# Replacements in a minibinder against a sigma factor-like protein

The binder covers a largely helical surface of a sigma factor-like helix-turn-helix DNA-binding protein from Anaerotignum sp., where nonpolar side chains lie among lysines, arginines and glutamates. All structures and binding effects here are computed, not measured.

Target: MKGKLDSDKGRMKVRLLDWGCAMERCVWKQEEMKKLMKLREEQKNLIKENDSAAVGKILEEIERRYEGEMEKLQAELVGLLEKKAETDEMLKALTEDEREFVELRFEKGYGFDYIGLQLHMSRATVFRLQDRTLEKLMQMEKDETT

Starting binder, 68 residues: MSEEEERFFNRHLTFLEEADEDDSDFIFVEFLKSVRDTLKNRVSKEELKSLLKYLVNFYLEIKAKRKR

Backbone model:
């Protein structure tokens, strides 16, 4: 049990780290989409400057590639939002202390001594708070899949 | 690399530097995957390789300090 629980704790920590930076990653994905839109327009304008009979076929290839890449970016963005929303739902069951710990540790990235100062807890108490919080979240994750 | 990308990178380095947990190796490997996946379309292939190599060396230095 302890060995499996420690492995599951690691996975939950990664899930919380991903949650903590999810909105930043969404913004970056949207920036990628904007850059792709600009690239598409630049390529089309460059090709249209030619009076070749091949222009139409090349424009179709530019559109096909753009559509493929945009669909991929959109799916990635939706995936980020869906994963964040799933974790947000889990975090609603936390007490105020547990939620603040998760935000300080996994969203802000602070260390345990600093978190202890913020929460008015010893380092040992913060570790126990982490373990309790992770165990609660892991149980909720099991209930989602069962 | 943009300022947002640097903050993402530095947040994870700060987290790892403060980590003193049995599962730090697992978290580090997942962090490497996250950096690769997040940055693969934002930086050049050579930049990404250099960043990943830097992260590995940084992590190994942290582990060496903990054993002293």
């Amino acid at each position: 049990m302890k060995g499996k629980l420690d492995s599951d704790k690691g996975r939950m920590k990664v899930r919380l780290l991903d949650w903590g930076c999810a909105m930043e990653r969404c913004v970056w994905k949207q920036e990628e989409m904007k850059k792709l839109m600009k690239l598409r327009e630049e390529q089309k304008n460059l090709i249209k400057e030619n009076d070749s009979a091949a222009v139409g076929k090349i424009l179709e290839e530019i559109e096909r590639r753009y559509e493929g890449e945009m669909e991929k970016l959109q799916a990635e963005l939706v995936g980020l939002l869906e994963k964040k929303a799933e974790t947000d739902e889990m975090l609603k069951a936390l007490t105020e202390d547990e939620r603040e710990f998760v935000e300080l540790r996994f969203e802000k990235g602070y260390g345990f001594d600093y978190i202890g100062l913020q929460l008015h807890m010893s380092r040992a108490t913060v570790f126990r708070l982490q373990d309790r919080t992770l165990e609660k979240l892991m149980q909720m994750e099991k209930d989602e899949t069962t | 690399m943009s300022e947002e990308e640097e903050r993402f990178f530095n947040r994870h380095l700060t987290f790892l530097e403060e980590a003193d947990e049995d599962d730090s190796d697992f978290i580090f490997v997942e962090f490497l995957k996250s950096v690769r996946d997040t940055l693969k379309n934002r930086v050049s292939k050579e930049e990404l390789k250099s960043l990943l190599k830097y992260l590995v060396n940084f992590y190994l230095e942290i582990k060496a300090k903990r054993k002293r």

The binder meets the target with its first two helices and the loop between them. Each mutant is made from, and compared with, the best design so far, called the reference.

## 1. I27→L

Binder I27, in helix 2, rests against target K13. I27→L yields a binder predicted to grip the target less firmly than the reference, and it is dropped. The mutant has no reliable docked position. Leucine is as large as isoleucine but branches farther from the backbone, so shape may matter here.

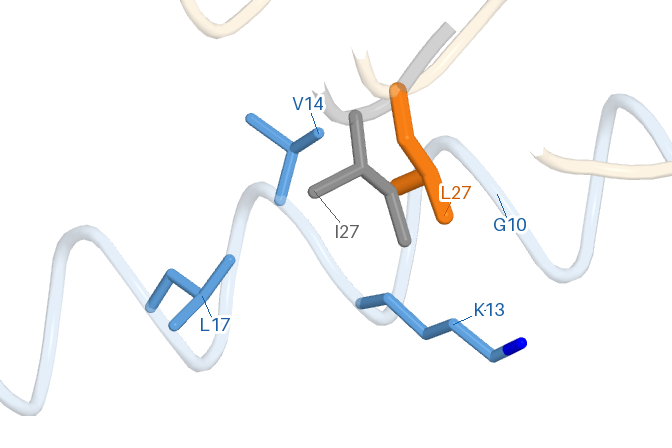
I27→L near target G10, K13, V14 and L17, with the old side chain gray, the new one orange and target residues blue. Here and below, any dashes link polar atoms that lie close in one sampled model; only those that persist from model to model count as bonds in the text.

## 2. I27→T + N41→H

In helix 2, binder I27 touches target K13 and binder N41 touches target E32. The pair is classed as roughly neutral for predicted affinity, and the reference stays. Its placement is uncertain. Threonine keeps isoleucine's branching near the backbone, which might explain the tolerance, but the two replacements cannot be judged separately.

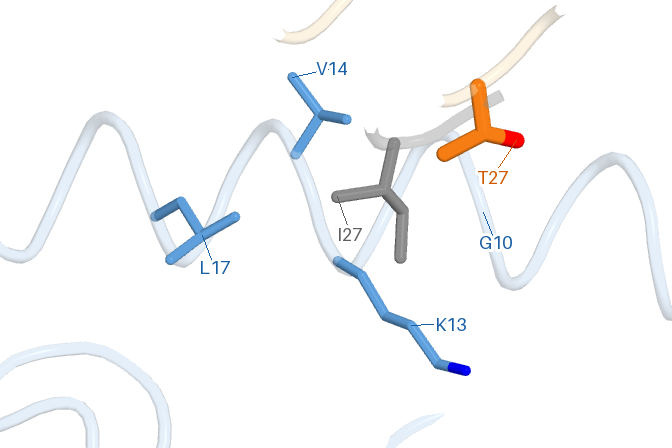
I27→T, laid onto the earlier design's pose, near target G10, K13, V14 and L17.

## 3. F15→N

Binder F15, in helix 1, packs against target L17, R105 and F106. The computed call for F15→N is weakened binding, so phenylalanine stays. No dependable pose emerges. A small polar amide is probably a poor substitute for a ring beside leucine and phenylalanine.

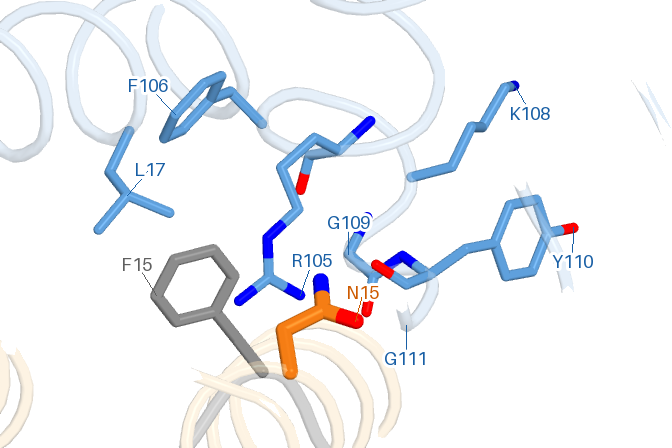
F15→N, laid onto the earlier design's pose, near target L17, R105 and F106.

## 4. F8→H + N41→H

Binder F8, in helix 1, lies on target C21 and W28, while binder N41 meets target E32. Together the replacements yield a looser binder in the prediction and are discarded. The docking is unresolved. N41→H also appears in neutral mutant 2, so suspicion falls on the more polar ring at position 8, though it is not tested alone.

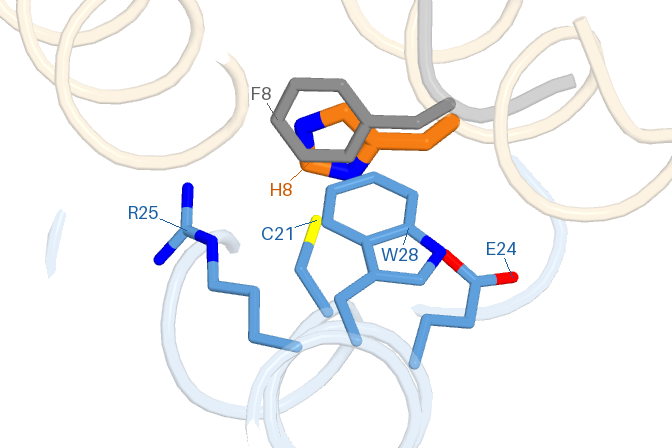
F8→H near target C21, E24, R25 and W28.

## 5. F15→L

This replacement returns to the binder ring that contacts target L17, R105 and F106. The predicted effect of F15→L on binding is about neutral, and the reference is unchanged. Leucine reaches the same target residues. Elsewhere, changes include a new salt bridge from binder R7 to target E24 and loss of the hydrogen bond from binder T38 to target R25. Set beside asparagine, leucine suggests that nonpolar bulk matters more than aromaticity.

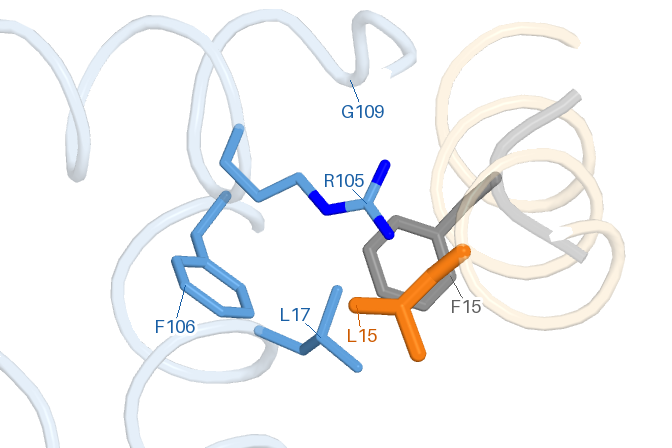
F15→L near target L17, R105, F106 and G109.

## 6. N41→T

Binder N41 leans on target E32. N41→T is likely a wash for predicted binding and is not kept. Threonine preserves the packing and adds a hydrogen bond to that glutamate. Such a bond may gain little where water can serve the same purpose.

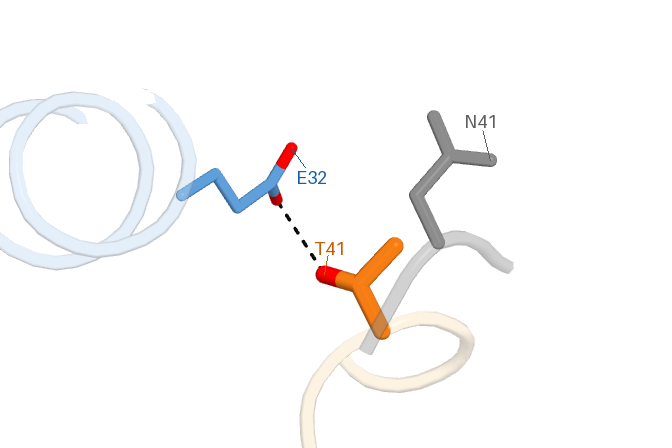
N41→T beside target E32.

## 7. R11→K

Binder R11, in helix 1, packs on target C21 and forms a salt bridge with target E24. R11→K yields a binder expected to hold the target more firmly, and it becomes the reference.

Lysine keeps the salt bridge and hydrogen-bonds to the backbone of target G20 and E107. Binder S34 also gains a hydrogen bond to target R25, while binder F15 loses touch with target L17. The compact ammonium group may fit among backbone carbonyls better than arginine's broad, flat tip.

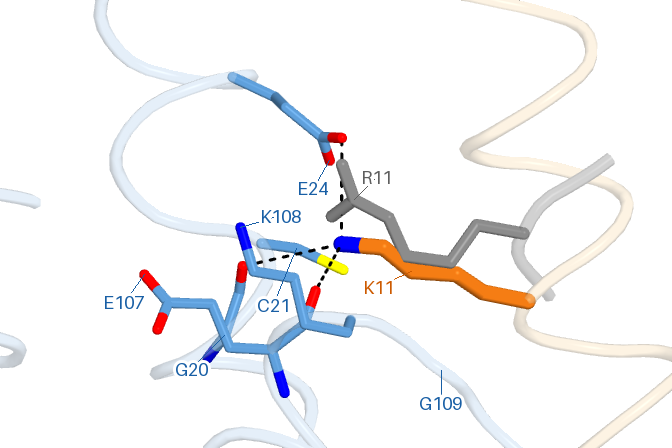
R11→K near target G20, C21, E24 and E107.

## 8. D23→Y

Binder D23, in the loop, forms a salt bridge with target K13 and both packs on target G10 and hydrogen-bonds to its backbone. D23→Y is classed as reducing predicted affinity and is set aside. Tyrosine retains only the packing on G10, and binder F26 loses its own contact with that glycine. The ring probably cannot repay the loss of a charge partner for the lysine.

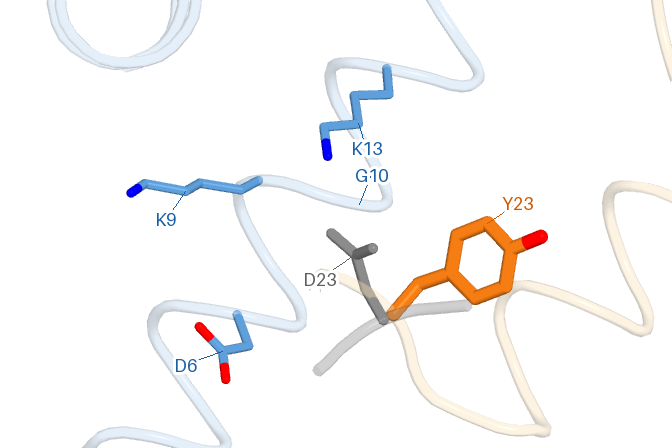
D23→Y near target D6, K9, G10 and K13.

## 9. E4→Y

Binder E4, early in helix 1, only grazes target W28. The computed call for E4→Y is essentially unchanged binding, so the reference stands. Tyrosine packs on target E24 and V27, and binder R7 pairs with target E24, but binder H12 and F31 both leave target L17. These gains and losses may cancel.

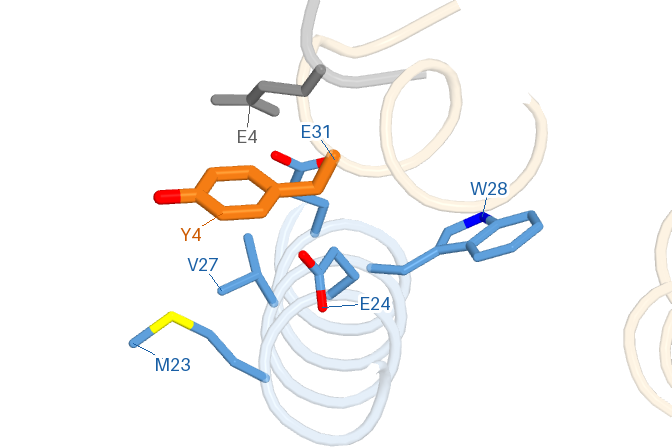
E4→Y near target E24, V27 and W28.

## 10. F15→G

In the current reference, binder F15 packs on target K13, R105 and F106, and its backbone hydrogen-bonds to R105. F15→G yields a far looser binder in the model and is rejected. No convincing complex forms. Glycine removes the side chain and can destabilize a helix, and the result fits the need for nonpolar bulk suggested by asparagine and leucine.

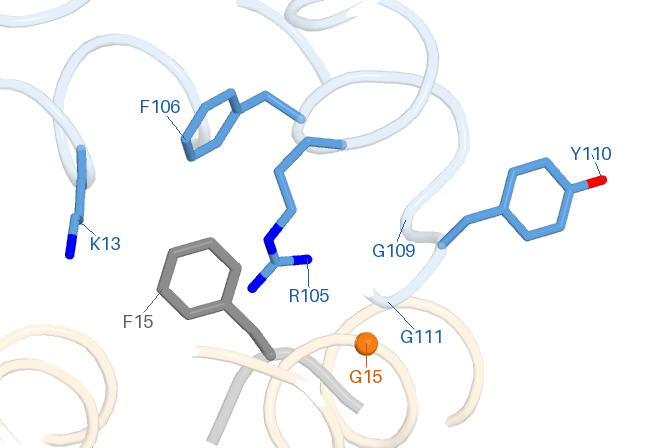
F15→G near target K13, R105 and F106.

## 11. F8→H + E30→N

Binder F8 contacts target C21 and W28, and binder E30, in helix 2, contacts target V14. The predicted effect of the pair is strongly negative, and neither replacement is kept. The binder cannot be placed with confidence. Both mutants containing F8→H fare badly, but asparagine's shorter reach and weaker helix preference could also contribute here.

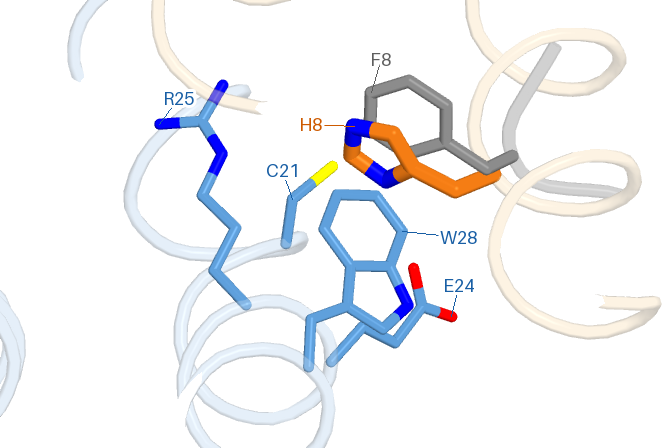
F8→H, one replacement of this pair, near target C21, E24, R25 and W28.

## 12. L39→F

Binder L39, in helix 2, just brushes target W28. L39→F is likely an improvement in predicted binding, and it joins K11 in the new reference.

The phenylalanine makes no consistent contact with the target. Elsewhere, binder F8 gains packing on target E24, binder F15 on target L17 and binder D23 on target K13, while some contacts lapse, including binder K11's bond to target G20. The ring might adjust how the binder's helices sit, but the contacts do not establish a cause.

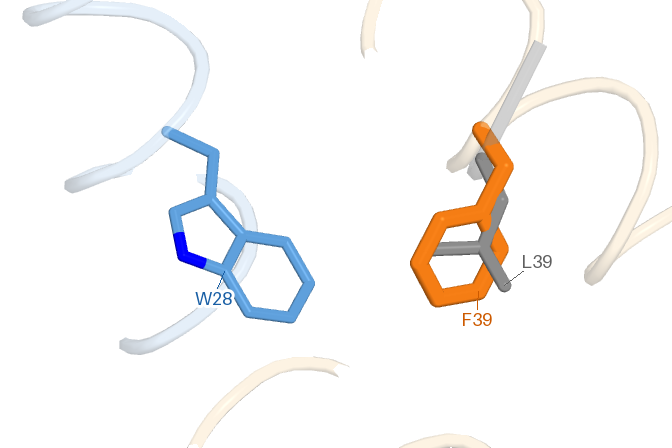
L39→F near target W28.

## 13. E5→Q

Binder E5, in helix 1, packs against target W28. E5→Q yields a binder predicted to grip far less firmly than the reference, so glutamate stays. The mutant finds no trustworthy pose. Glutamine has nearly the same shape, so lost packing hardly explains the size of the drop. The negative charge may matter, perhaps by stabilizing the start of the helix.

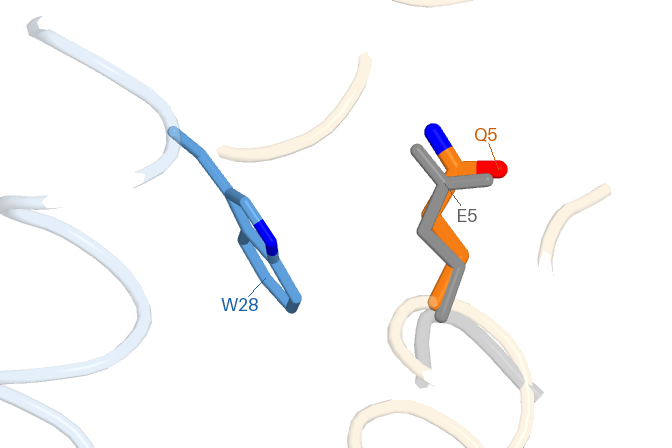
E5→Q beside target W28.

## 14. E5→D + E18→R

Binder E5 touches target W28. Binder E18, farther along helix 1, packs on target G111 and F112 and forms a salt bridge with target R123. The pair is classed as sharply reducing predicted affinity and is dropped. Its binding geometry is uncertain. Arginine would put a positive charge near target R123, and aspartate keeps the charge at position 5 but shortens the reach. Either could be responsible.

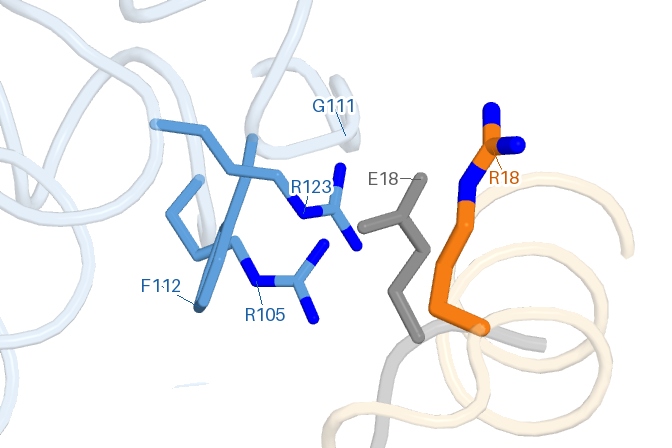
E18→R near target R105, G111, F112 and R123.

## 15. D20→T + D22→I

In the binder's loop, D20 makes slight contact with target K13, and D22 lies against target D6, a like charge. The computed call is greatly weakened binding, and both aspartates stay. The model settles on no clear pose. Any relief of repulsion seems to be outweighed, possibly because two branched residues distort the loop or because it loses negative charge near target K13.

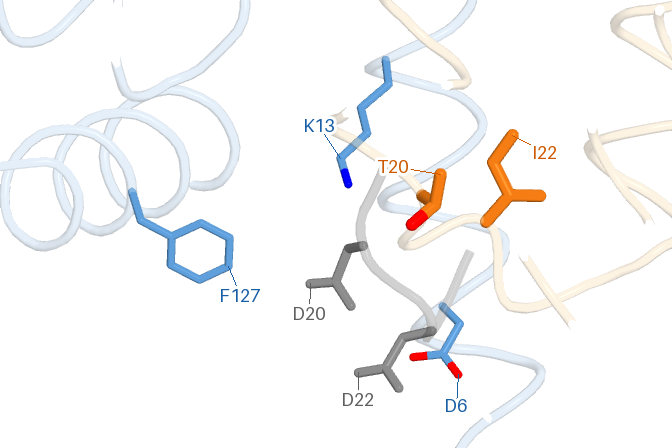
D20→T + D22→I, laid onto the earlier design's pose, near target D6, K13 and F127.

## 16. N41→Y

Binder N41 now both packs on and hydrogen-bonds to target E32. N41→Y yields a looser predicted binder and is not carried forward. Tyrosine still touches E32 but hydrogen-bonds to target K72 instead. Binder F8 loses contact with target E24, and binder F15 trades target L17 for K13. Since threonine is tolerated here, the larger ring may be nudging the binder out of position.

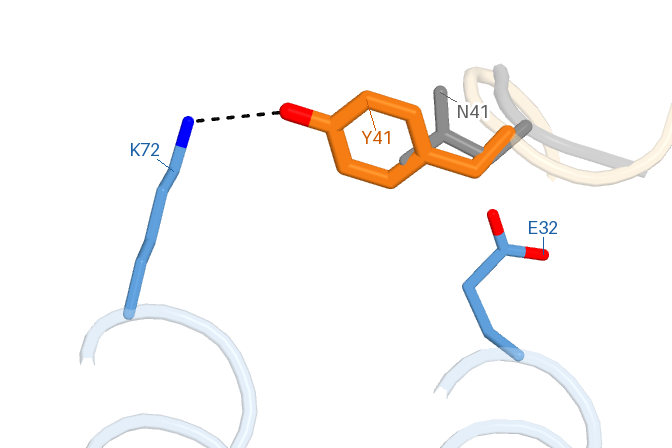
N41→Y near target E32 and K72.

## 17. K11→R + F26→W

Binder K11 pairs with target E24, hydrogen-bonds to the backbone of target E107, and packs on target K108 and G109. Binder F26, in helix 2, lies on target G10 and R11. The modelled effect of the pair is strongly negative, and the reference holds. No pose is well defined. Restoring arginine undoes the gain of mutant 7, and tryptophan may be too large to lie so near the target's backbone, but their shares are unknown.

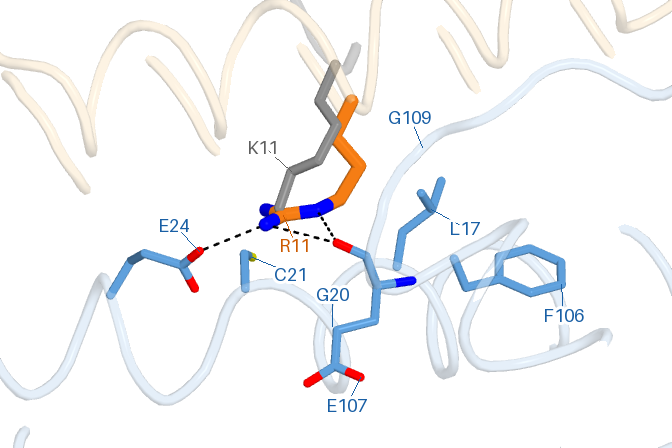
K11→R near target G20, C21, E24 and E107.

## 18. I27→L

Binder I27 still packs on target K13, now in a reference carrying K11 and F39. I27→L is likely a major setback for predicted binding and is discarded. Again the docking is unreliable. Leucine fares poorly in both backgrounds, whereas the mutant with threonine holds level, which tentatively points to a preference for branching near the backbone.

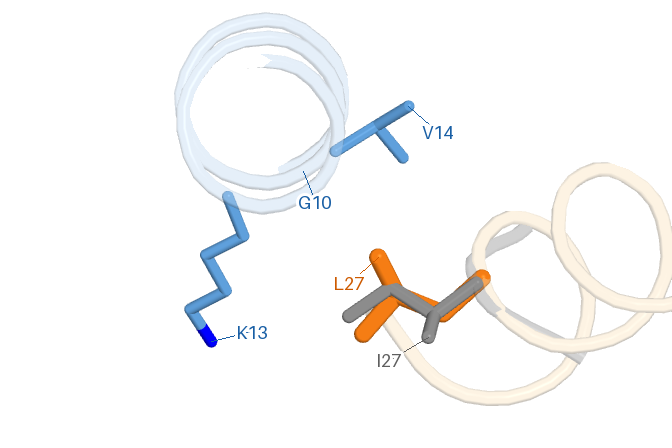
I27→L near target G10, K13 and V14.

## 19. E4→S + T38→G

Binder E4 has only a glancing contact with target W28. Binder T38, in helix 2, packs on that tryptophan and hydrogen-bonds to target R25. The pair yields a binder predicted to grip the target far more firmly, and it becomes the reference.

Serine packs on target E24 and hydrogen-bonds to W28, while glycine scarcely reaches R25 or W28. Binder R7 gains a salt bridge to target E24, and binder K11 regains its bond to the backbone of target G20. Binder F8 and F31 lose contact with target E24 and L17, respectively. Smaller side chains may let the helices settle around the tryptophan, but neither replacement can be credited alone.

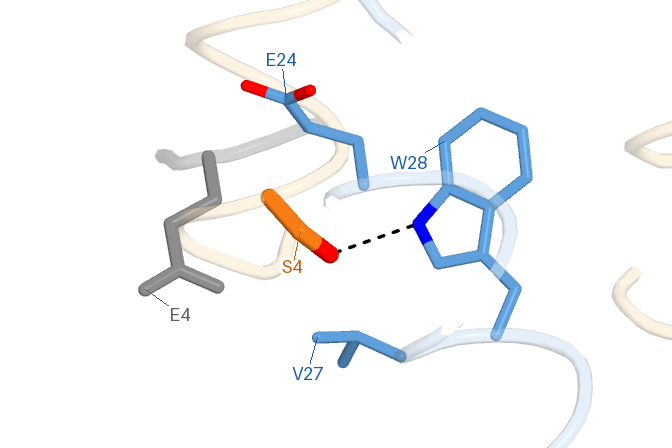
E4→S near target E24, V27 and W28.

## The resulting design

The best design carries E4→S + R11→K + T38→G + L39→F. It is predicted to bind far better than the starting binder, with a confidently modelled interface in which binder F39 now packs on target W28.

Final binder: MSESEERFFNKHLTFLEEADEDDSDFIFVEFLKSVRDGFKNRVSKEELKSLLKYLVNFYLEIKAKRKR

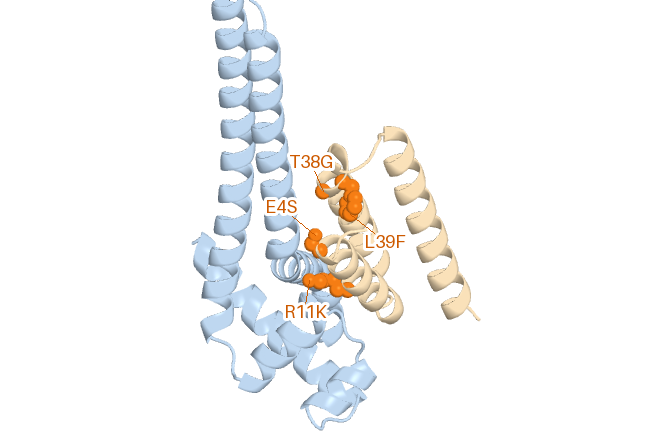
The whole final complex, with the target pale blue, the binder pale orange and side chains that differ from the start as orange spheres.

## What the target wants

The predictions favor nonpolar cover on two patches. Target L17, R105 and F106 take a sizeable hydrophobic residue at binder position 15, either phenylalanine or leucine. Target C21 and W28 take binder F8, with binder E5, F39 and R42 also surrounding the tryptophan. Serine at position 4 and glycine at 38 are favored as a pair. Between the patches and the binder's loop, binder F26, I27 and E30 cover the target helix running from G10 to V14, with the clearest evidence for keeping isoleucine at 27.

The predictions also favor matched charges. Lysine at binder position 11 pairs with target E24 while reaching backbone carbonyls, and aspartate at 23 pairs with target K13. The final model adds salt bridges from binder R7, E18, D20 and R42 to target E24, R123, K13 and E31, respectively, though their individual worth is untested.

The predictions disfavor asparagine or glycine at binder position 15, leucine at 27, glutamine at 5, and tyrosine at 23 or 41. Histidine at 8, arginine at 18, tryptophan at 26 and replacement of the loop aspartates at 20 and 22 are also suspect, on evidence from paired replacements only.